# Mutations in a minibinder against endoribonuclease YbeY

The target is endoribonuclease YbeY from Clostridia.

Target sequence: MRVLIENLQNKIEVTDDMEELVRKAVNISLSIENFSIPSEISIMFVDNQHIREINREHRKIDKPTDVLSFPIVDMYDGVINSDSGDFDLDEDLLLLGDIIISLEMTKAQAEEYGHSFERELAFLVTHGVFHLLGYDHDTPEREEKMISKQYAVLKTLNLMI

Starting binder sequence: LKLDAIWILEPDAGGEQKIMYLAYMRYAARMLRRYREGKITEEQLEEKLRGAKETYQHGEYKA

The predicted pose of the binder on its target:
């Protein structure tokens, strides 16, 4: 498993402990799903201005958000949908996609919800990973399933309240 | 390799486009490597680059 982390913002300090937490959240998410294919995920930390611009241009919503995900592999509820076997590979790694996170929004939401920054960061990373695995929250049934898996990751990280 | 398959970033691109271009360039570099290694054909390379261009310029995100 390869996790690429790029810091493209200067509003919130990014520490080695934060990067370690992100890597753990990714690995636990894949483990819970029994997803054993060697893979890569790209994570980019941005500020509220840039995530607002991305959200406006790609979703037509002109406001900041906390996390955006770009799946590369066509998946549904943890199962690969492709029947071609023609996956995007780099050095025999499956390229799952990109996750874009606003650390400013992470901090603001942690304060609003009364959670640690670490808990909120791990939750948003996990949310992004499950989107890359083809989970969604477009129906109440799908939302409940996705949320329960996200909380299972937080429990494993010992980040439940 | 056809120019319409390649994203060429305009000099006046905004910050959002520069961020998305970073992700595109990483993907494109990987596909170029696979092509040079003989793992994909030139036609497959063009298809992948065109798909990535559409995705990173205009694709919908999940939130």

All structures and binding effects described here are predicted by computation, not measured in the laboratory.

## Step 1: L22K

When L22K is introduced into the starting design, predicted binding holds steady. Like leucine, this lysine in the binder's first helix rests against target L8, and it adds a salt bridge to target E6. Binder R33 meanwhile loses its bridge to target E91, which may cancel the gain. The starting design remains the reference, the best design so far.

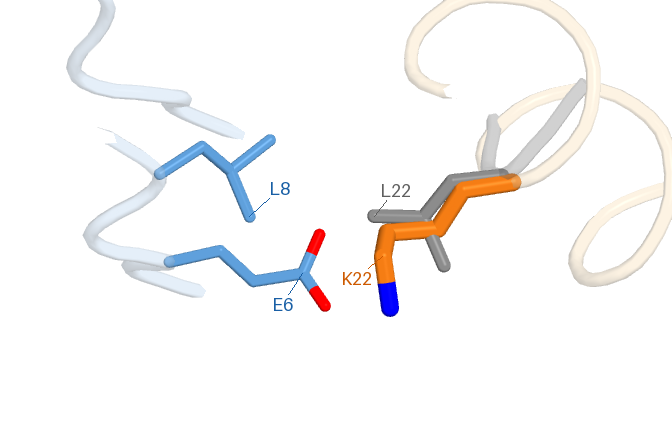
L22K, with the old side chain in gray, the new one in orange and target E6 and L8 in blue. Throughout, dashed lines are the polar contacts of just the one model drawn; the text goes by what most predictions agree on, which may be fewer bonds.

## Step 2: I19T

Bearing I19T, the binder is predicted to bind less strongly, and the mutation is dropped. In the first helix, isoleucine fits against target L8, V46 and H50. The variant cannot be placed reliably, but the smaller, more polar threonine probably covers this largely nonpolar patch less well.

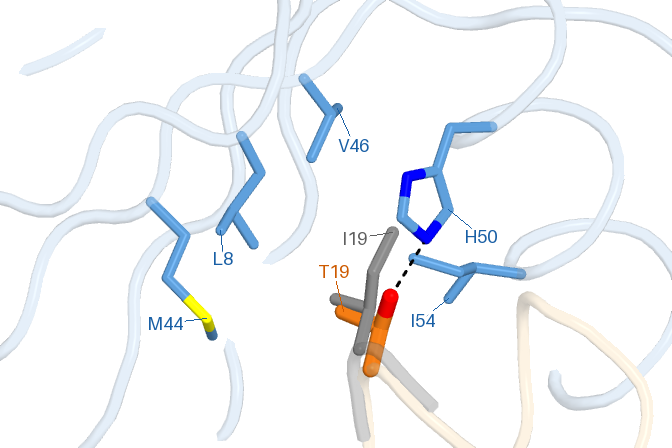
I19T beside target L8, V46 and H50.

## Step 3: A63S

Per the model, A63S probably leaves recognition of the target intact. The binder's terminal residue hydrogen-bonds to target H127, H131 and H137 through its backbone, as either alanine or serine. The added hydroxyl finds no partner, and the reference keeps alanine.

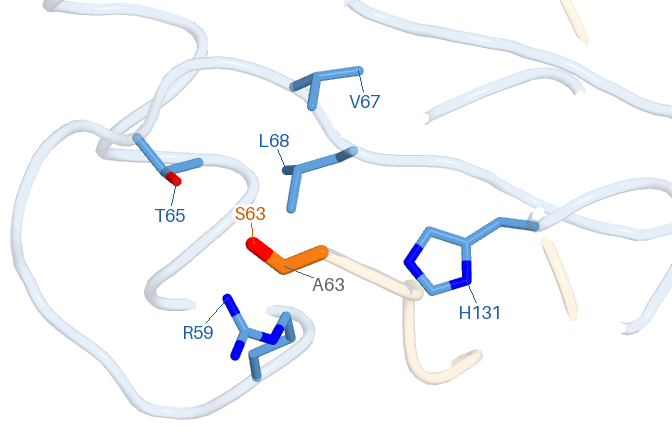
A63S near target R59, T65 and H131.

## Step 4: K62L

The binder with K62L is expected to bind about as avidly as the reference. Leucine preserves this tail residue's backbone hydrogen bond to target S69 and its packing against target P71 and H131. The salt bridge to target D136 disappears, suggesting that the charge contributes little. Lysine stays.

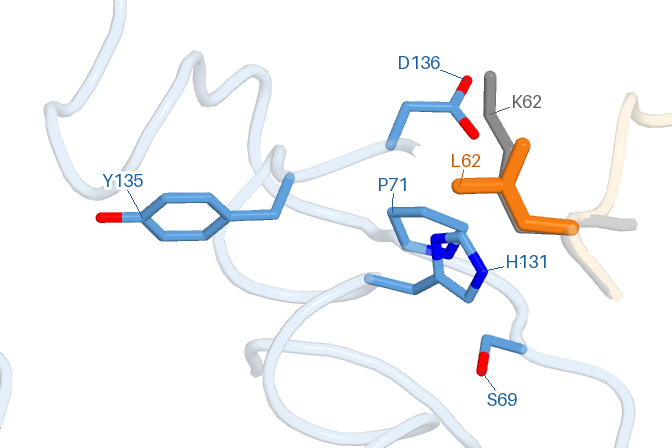
K62L among target S69, P71, H131 and D136.

## Step 5: L22I+A63L

The computed outcome of L22I+A63L is a complex of essentially unchanged stability. Binder I22 still touches target L8, while binder L63 keeps the backbone bonds to the target histidines and reaches target R59 and T65. Binder G59 loses its bond to target H58, possibly offsetting the extra packing. Neither mutation is retained.

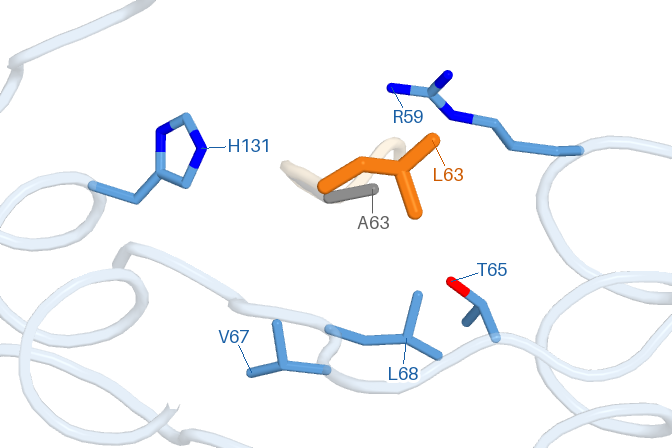
A63L near target R59, T65 and H131.

## Step 6: G59Y

When G59Y enters the reference, predicted binding declines, so glycine stays. This residue in the binder's tail bonds through its backbone to target H58. No dependable structure emerges for the variant, although tyrosine may disfavor a backbone shape that glycine adopts easily.

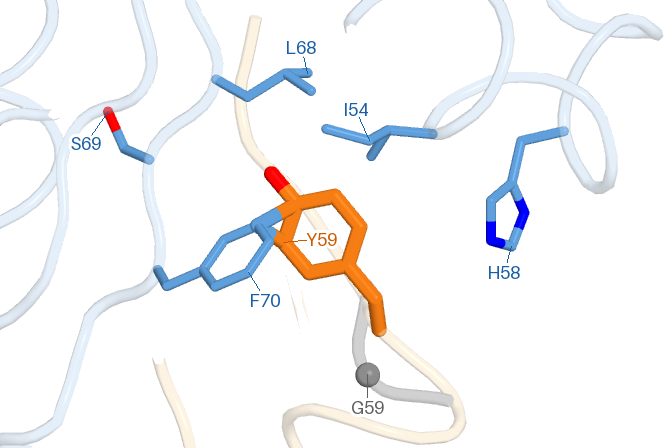
G59Y near target H58, L68 and F70.

## Step 7: A23N+Y61M

Carrying A23N+Y61M, the binder is predicted to hold the target less strongly, and the pair is set aside. Binder A23, in the first helix, only grazes target M44 and D98, whereas binder Y61 lies against target I54, H58, R59, L68, F70 and I100. The variant's placement is uncertain, and either mutation could be responsible.

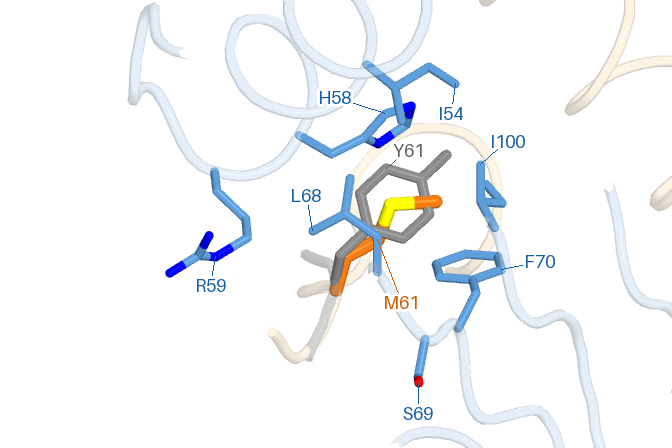
Y61M among target I54, H58, R59, L68 and F70.

## Step 8: E16A

According to the model, E16A probably enhances recognition. The glutamate in the binder's first helix packs against target E53, I54 and E57, bringing its negative charge close to that of E57. Alanine keeps contact with target E53 and I54, and binder Q17 gains a hydrogen bond to target E57. Relief of charge repulsion is the likely explanation. This variant becomes the reference.

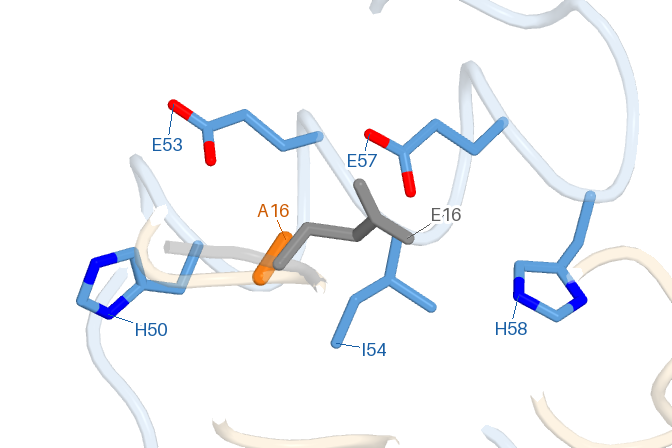
E16A facing target E53, I54 and E57.

## Step 9: R26Q

The binder with R26Q is expected to bind less avidly than the reference. From the first helix, arginine forms salt bridges with target E6 and D98 and a hydrogen bond with target S42, all on strands. Glutamine manages only a hydrogen bond to E6. This acidic patch appears to need a long, positively charged side chain, and arginine is kept.

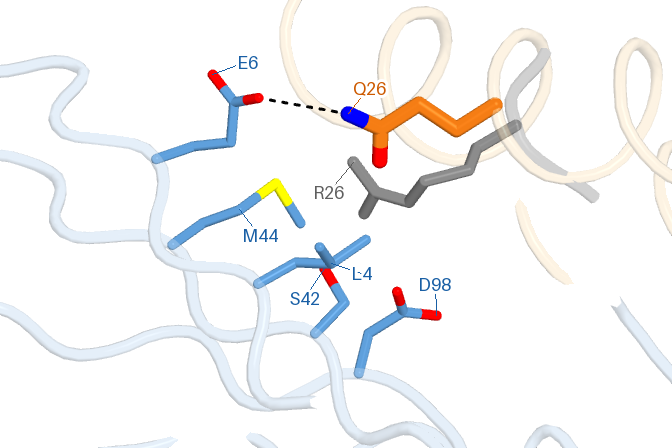
R26Q facing target E6, S42 and D98.

## Step 10: Y61P

The predicted outcome of Y61P is a large stabilization of the complex. Proline gives up tyrosine's hydrogen bonds to target N55 and R59 but still nestles against target H58, R59, L68 and F70. The contacts alone do not explain the gain; proline's ring may hold the binder's tail in a shape suited to binding. The reference now carries E16A+Y61P.

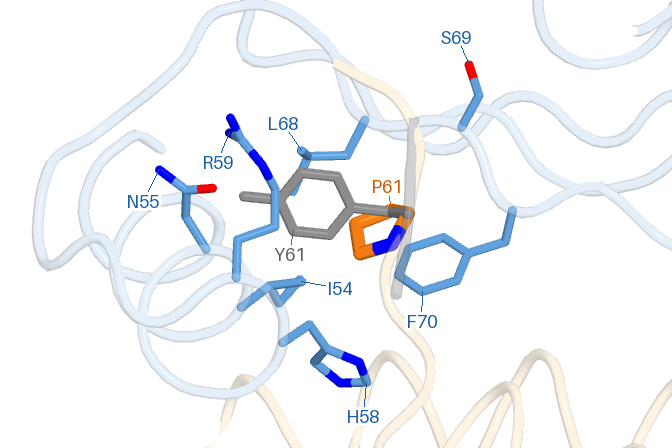
Y61P among target N55, H58, R59, L68 and F70.

## Step 11: G59Y

When G59Y is introduced into this new reference, modelled binding declines. Tyrosine keeps the backbone bond to target H58 and adds packing against target P71, while binder A63 loses touch with target R59. A penalty in both backgrounds suggests that glycine's conformational freedom matters more than added surface. Glycine is retained.

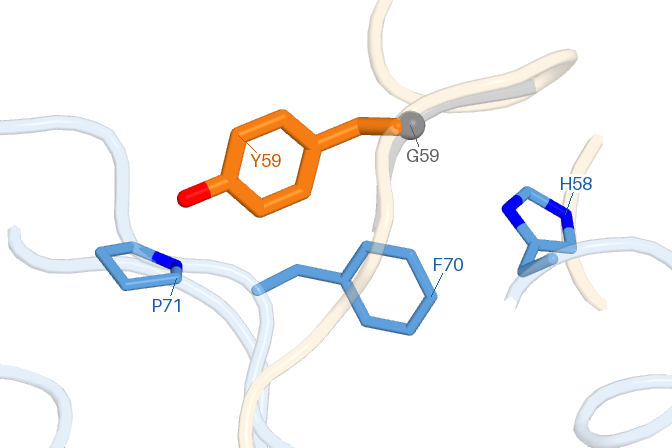
G59Y beside target H58, F70 and P71.

## Step 12: K48T+Y56Q

Bearing K48T+Y56Q, the binder is predicted to bind far less strongly, and the reference stands. In the binder's second helix, K48 forms salt bridges with target D86 and D88, and Y56 touches and hydrogen-bonds to target D98. The variant has no trustworthy bound structure. Its shorter, neutral side chains plausibly forfeit these interactions, but their separate effects are unknown.

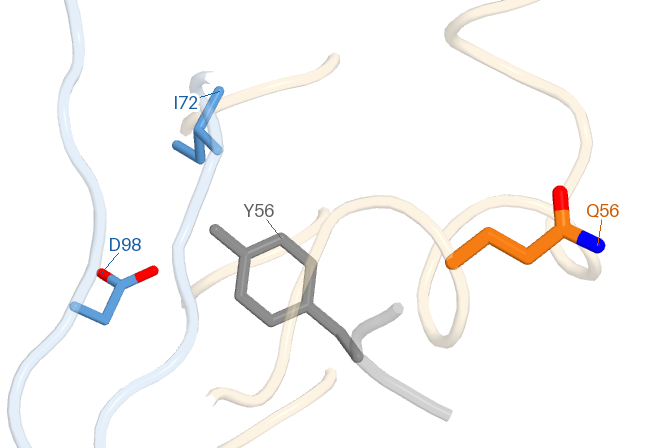
Y56Q near target I72 and D98, with the variant superimposed on the earlier design's pose.

## Step 13: R34Y

Per the model, R34Y probably leaves recognition much as it is. In the binder's first helix, tyrosine keeps arginine's contact with target L89 and adds hydrogen bonds to target D88 and the L89 backbone. Binder Y27 shifts from target D88 to D86, so this target loop seems to exchange partners without net benefit. The mutation is not adopted.

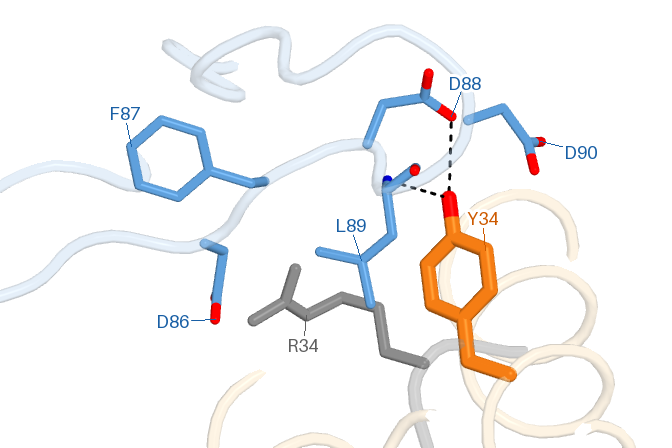
R34Y beside target D86, D88 and L89.

## Step 14: R34V+P61L

The binder with R34V+P61L is expected to bind far less avidly than the reference, and both mutations are discarded. Valine scarcely reaches target L89, while leucine touches the same target residues as proline. Elsewhere, binder M20 loses target F70, and binder R26 loses its bridge to target D98. A looser tail may contribute, though neither mutation is tested alone.

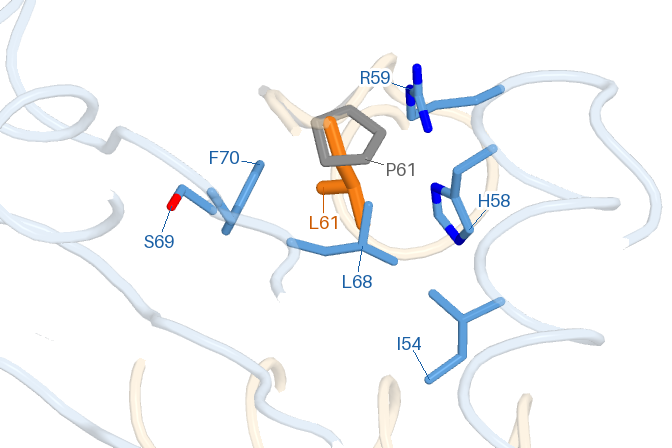
P61L among target H58, R59, L68 and F70.

## Step 15: P61I

The computed effect of P61I is to destabilize the complex, so proline stays. Isoleucine meets target H58, R59, L68 and F70 just as proline does, leaving the loss unexplained by contacts. Proline now outperforms both tyrosine and isoleucine in direct comparisons, which points to its compact shape or backbone restraint.

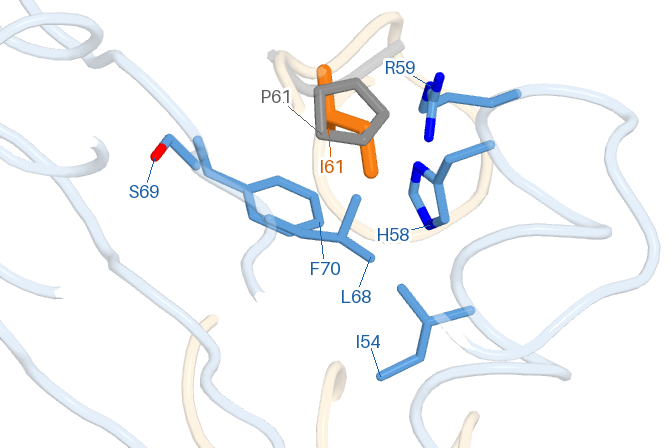
P61I among target H58, R59, L68 and F70.

## Step 16: M20Y

When M20Y is placed in the reference, predicted binding falls sharply. Methionine extends from the binder's first helix into a hydrophobic cluster of target I54, F70 and I100. Tyrosine keeps I54 but leaves the others, hydrogen-bonding instead to target E57 and H58. Its rigid, polar-tipped ring probably cannot fit where the flexible methionine does. Methionine is kept.

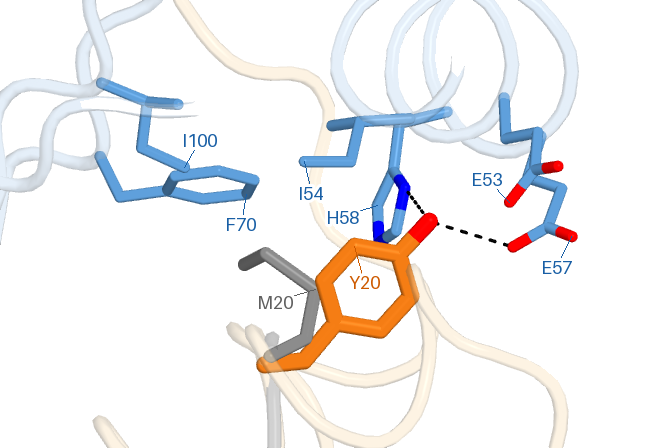
M20Y among target I54, E57, H58, F70 and I100.

## Step 17: L22K+R30E

Bearing L22K+R30E, the binder is predicted to bind more strongly, and both first-helix mutations join the reference. Binder K22 adds a salt bridge to target E6 while still touching target L8. At binder position 30, glutamate keeps contact with target L95 and removes a repulsion with target R2, but gives up bridges to target E40 and D90. It also sits near the like-charged target D92, which binder R33 and R34 now engage through salt bridges.

The gain may come from this rearrangement of charges. L22K alone is neutral in the starting design, hinting at a role for R30E, but no variant isolates that mutation.

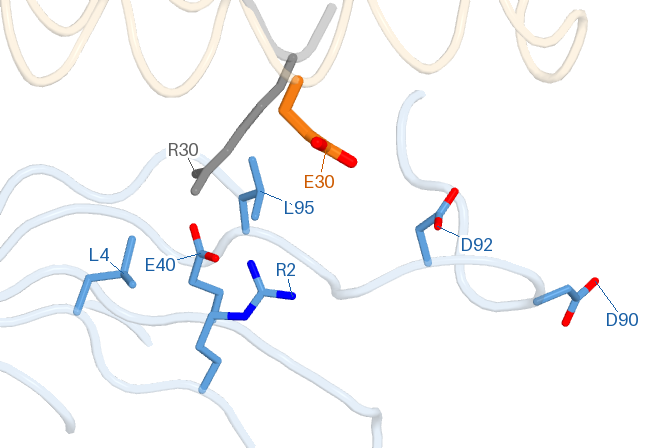
R30E near target R2, E40, D90, D92 and L95.

## What YbeY asks of a binder

The best design carries E16A+L22K+R30E+Y61P and is predicted to bind far more strongly than the starting design.

Final binder sequence: LKLDAIWILEPDAGGAQKIMYKAYMRYAAEMLRRYREGKITEEQLEEKLRGAKETYQHGEPKA

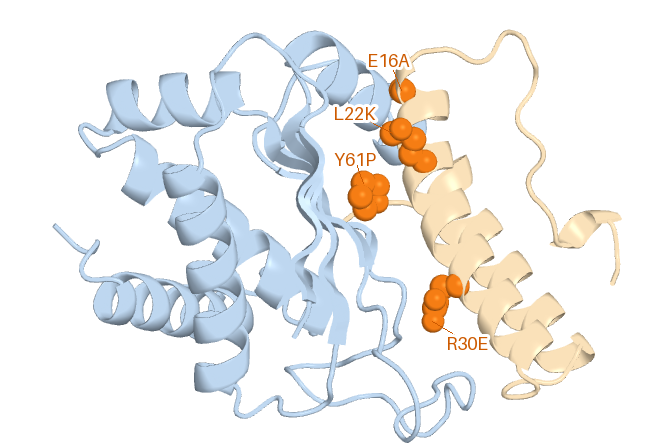
The final complex, with the target in pale blue, the binder in pale orange and side chains that differ from the start as orange spheres.

In the binder's first helix, the predictions favor nonpolar anchors: I19 against target L8, V46 and H50, and a flexible M20 against target I54 and F70. They also favor a small, uncharged residue at binder position 16, near target E57, and arginine at 26 to bridge target E6 and D98. Binder K22 and E30 are favored as a pair, as are K48 and Y56, which face acidic target residues from the second helix.

In the binder's tail, backbone shape appears to matter most, with glycine preferred at 59 and proline at 61. Positions 62 and 63 bond through their backbones and tolerate the replacements tried.

The predictions argue against glutamate at binder position 16, threonine at 19, tyrosine at 20 or 59, loss of the charge at 26, and bulkier substitutes for proline at 61.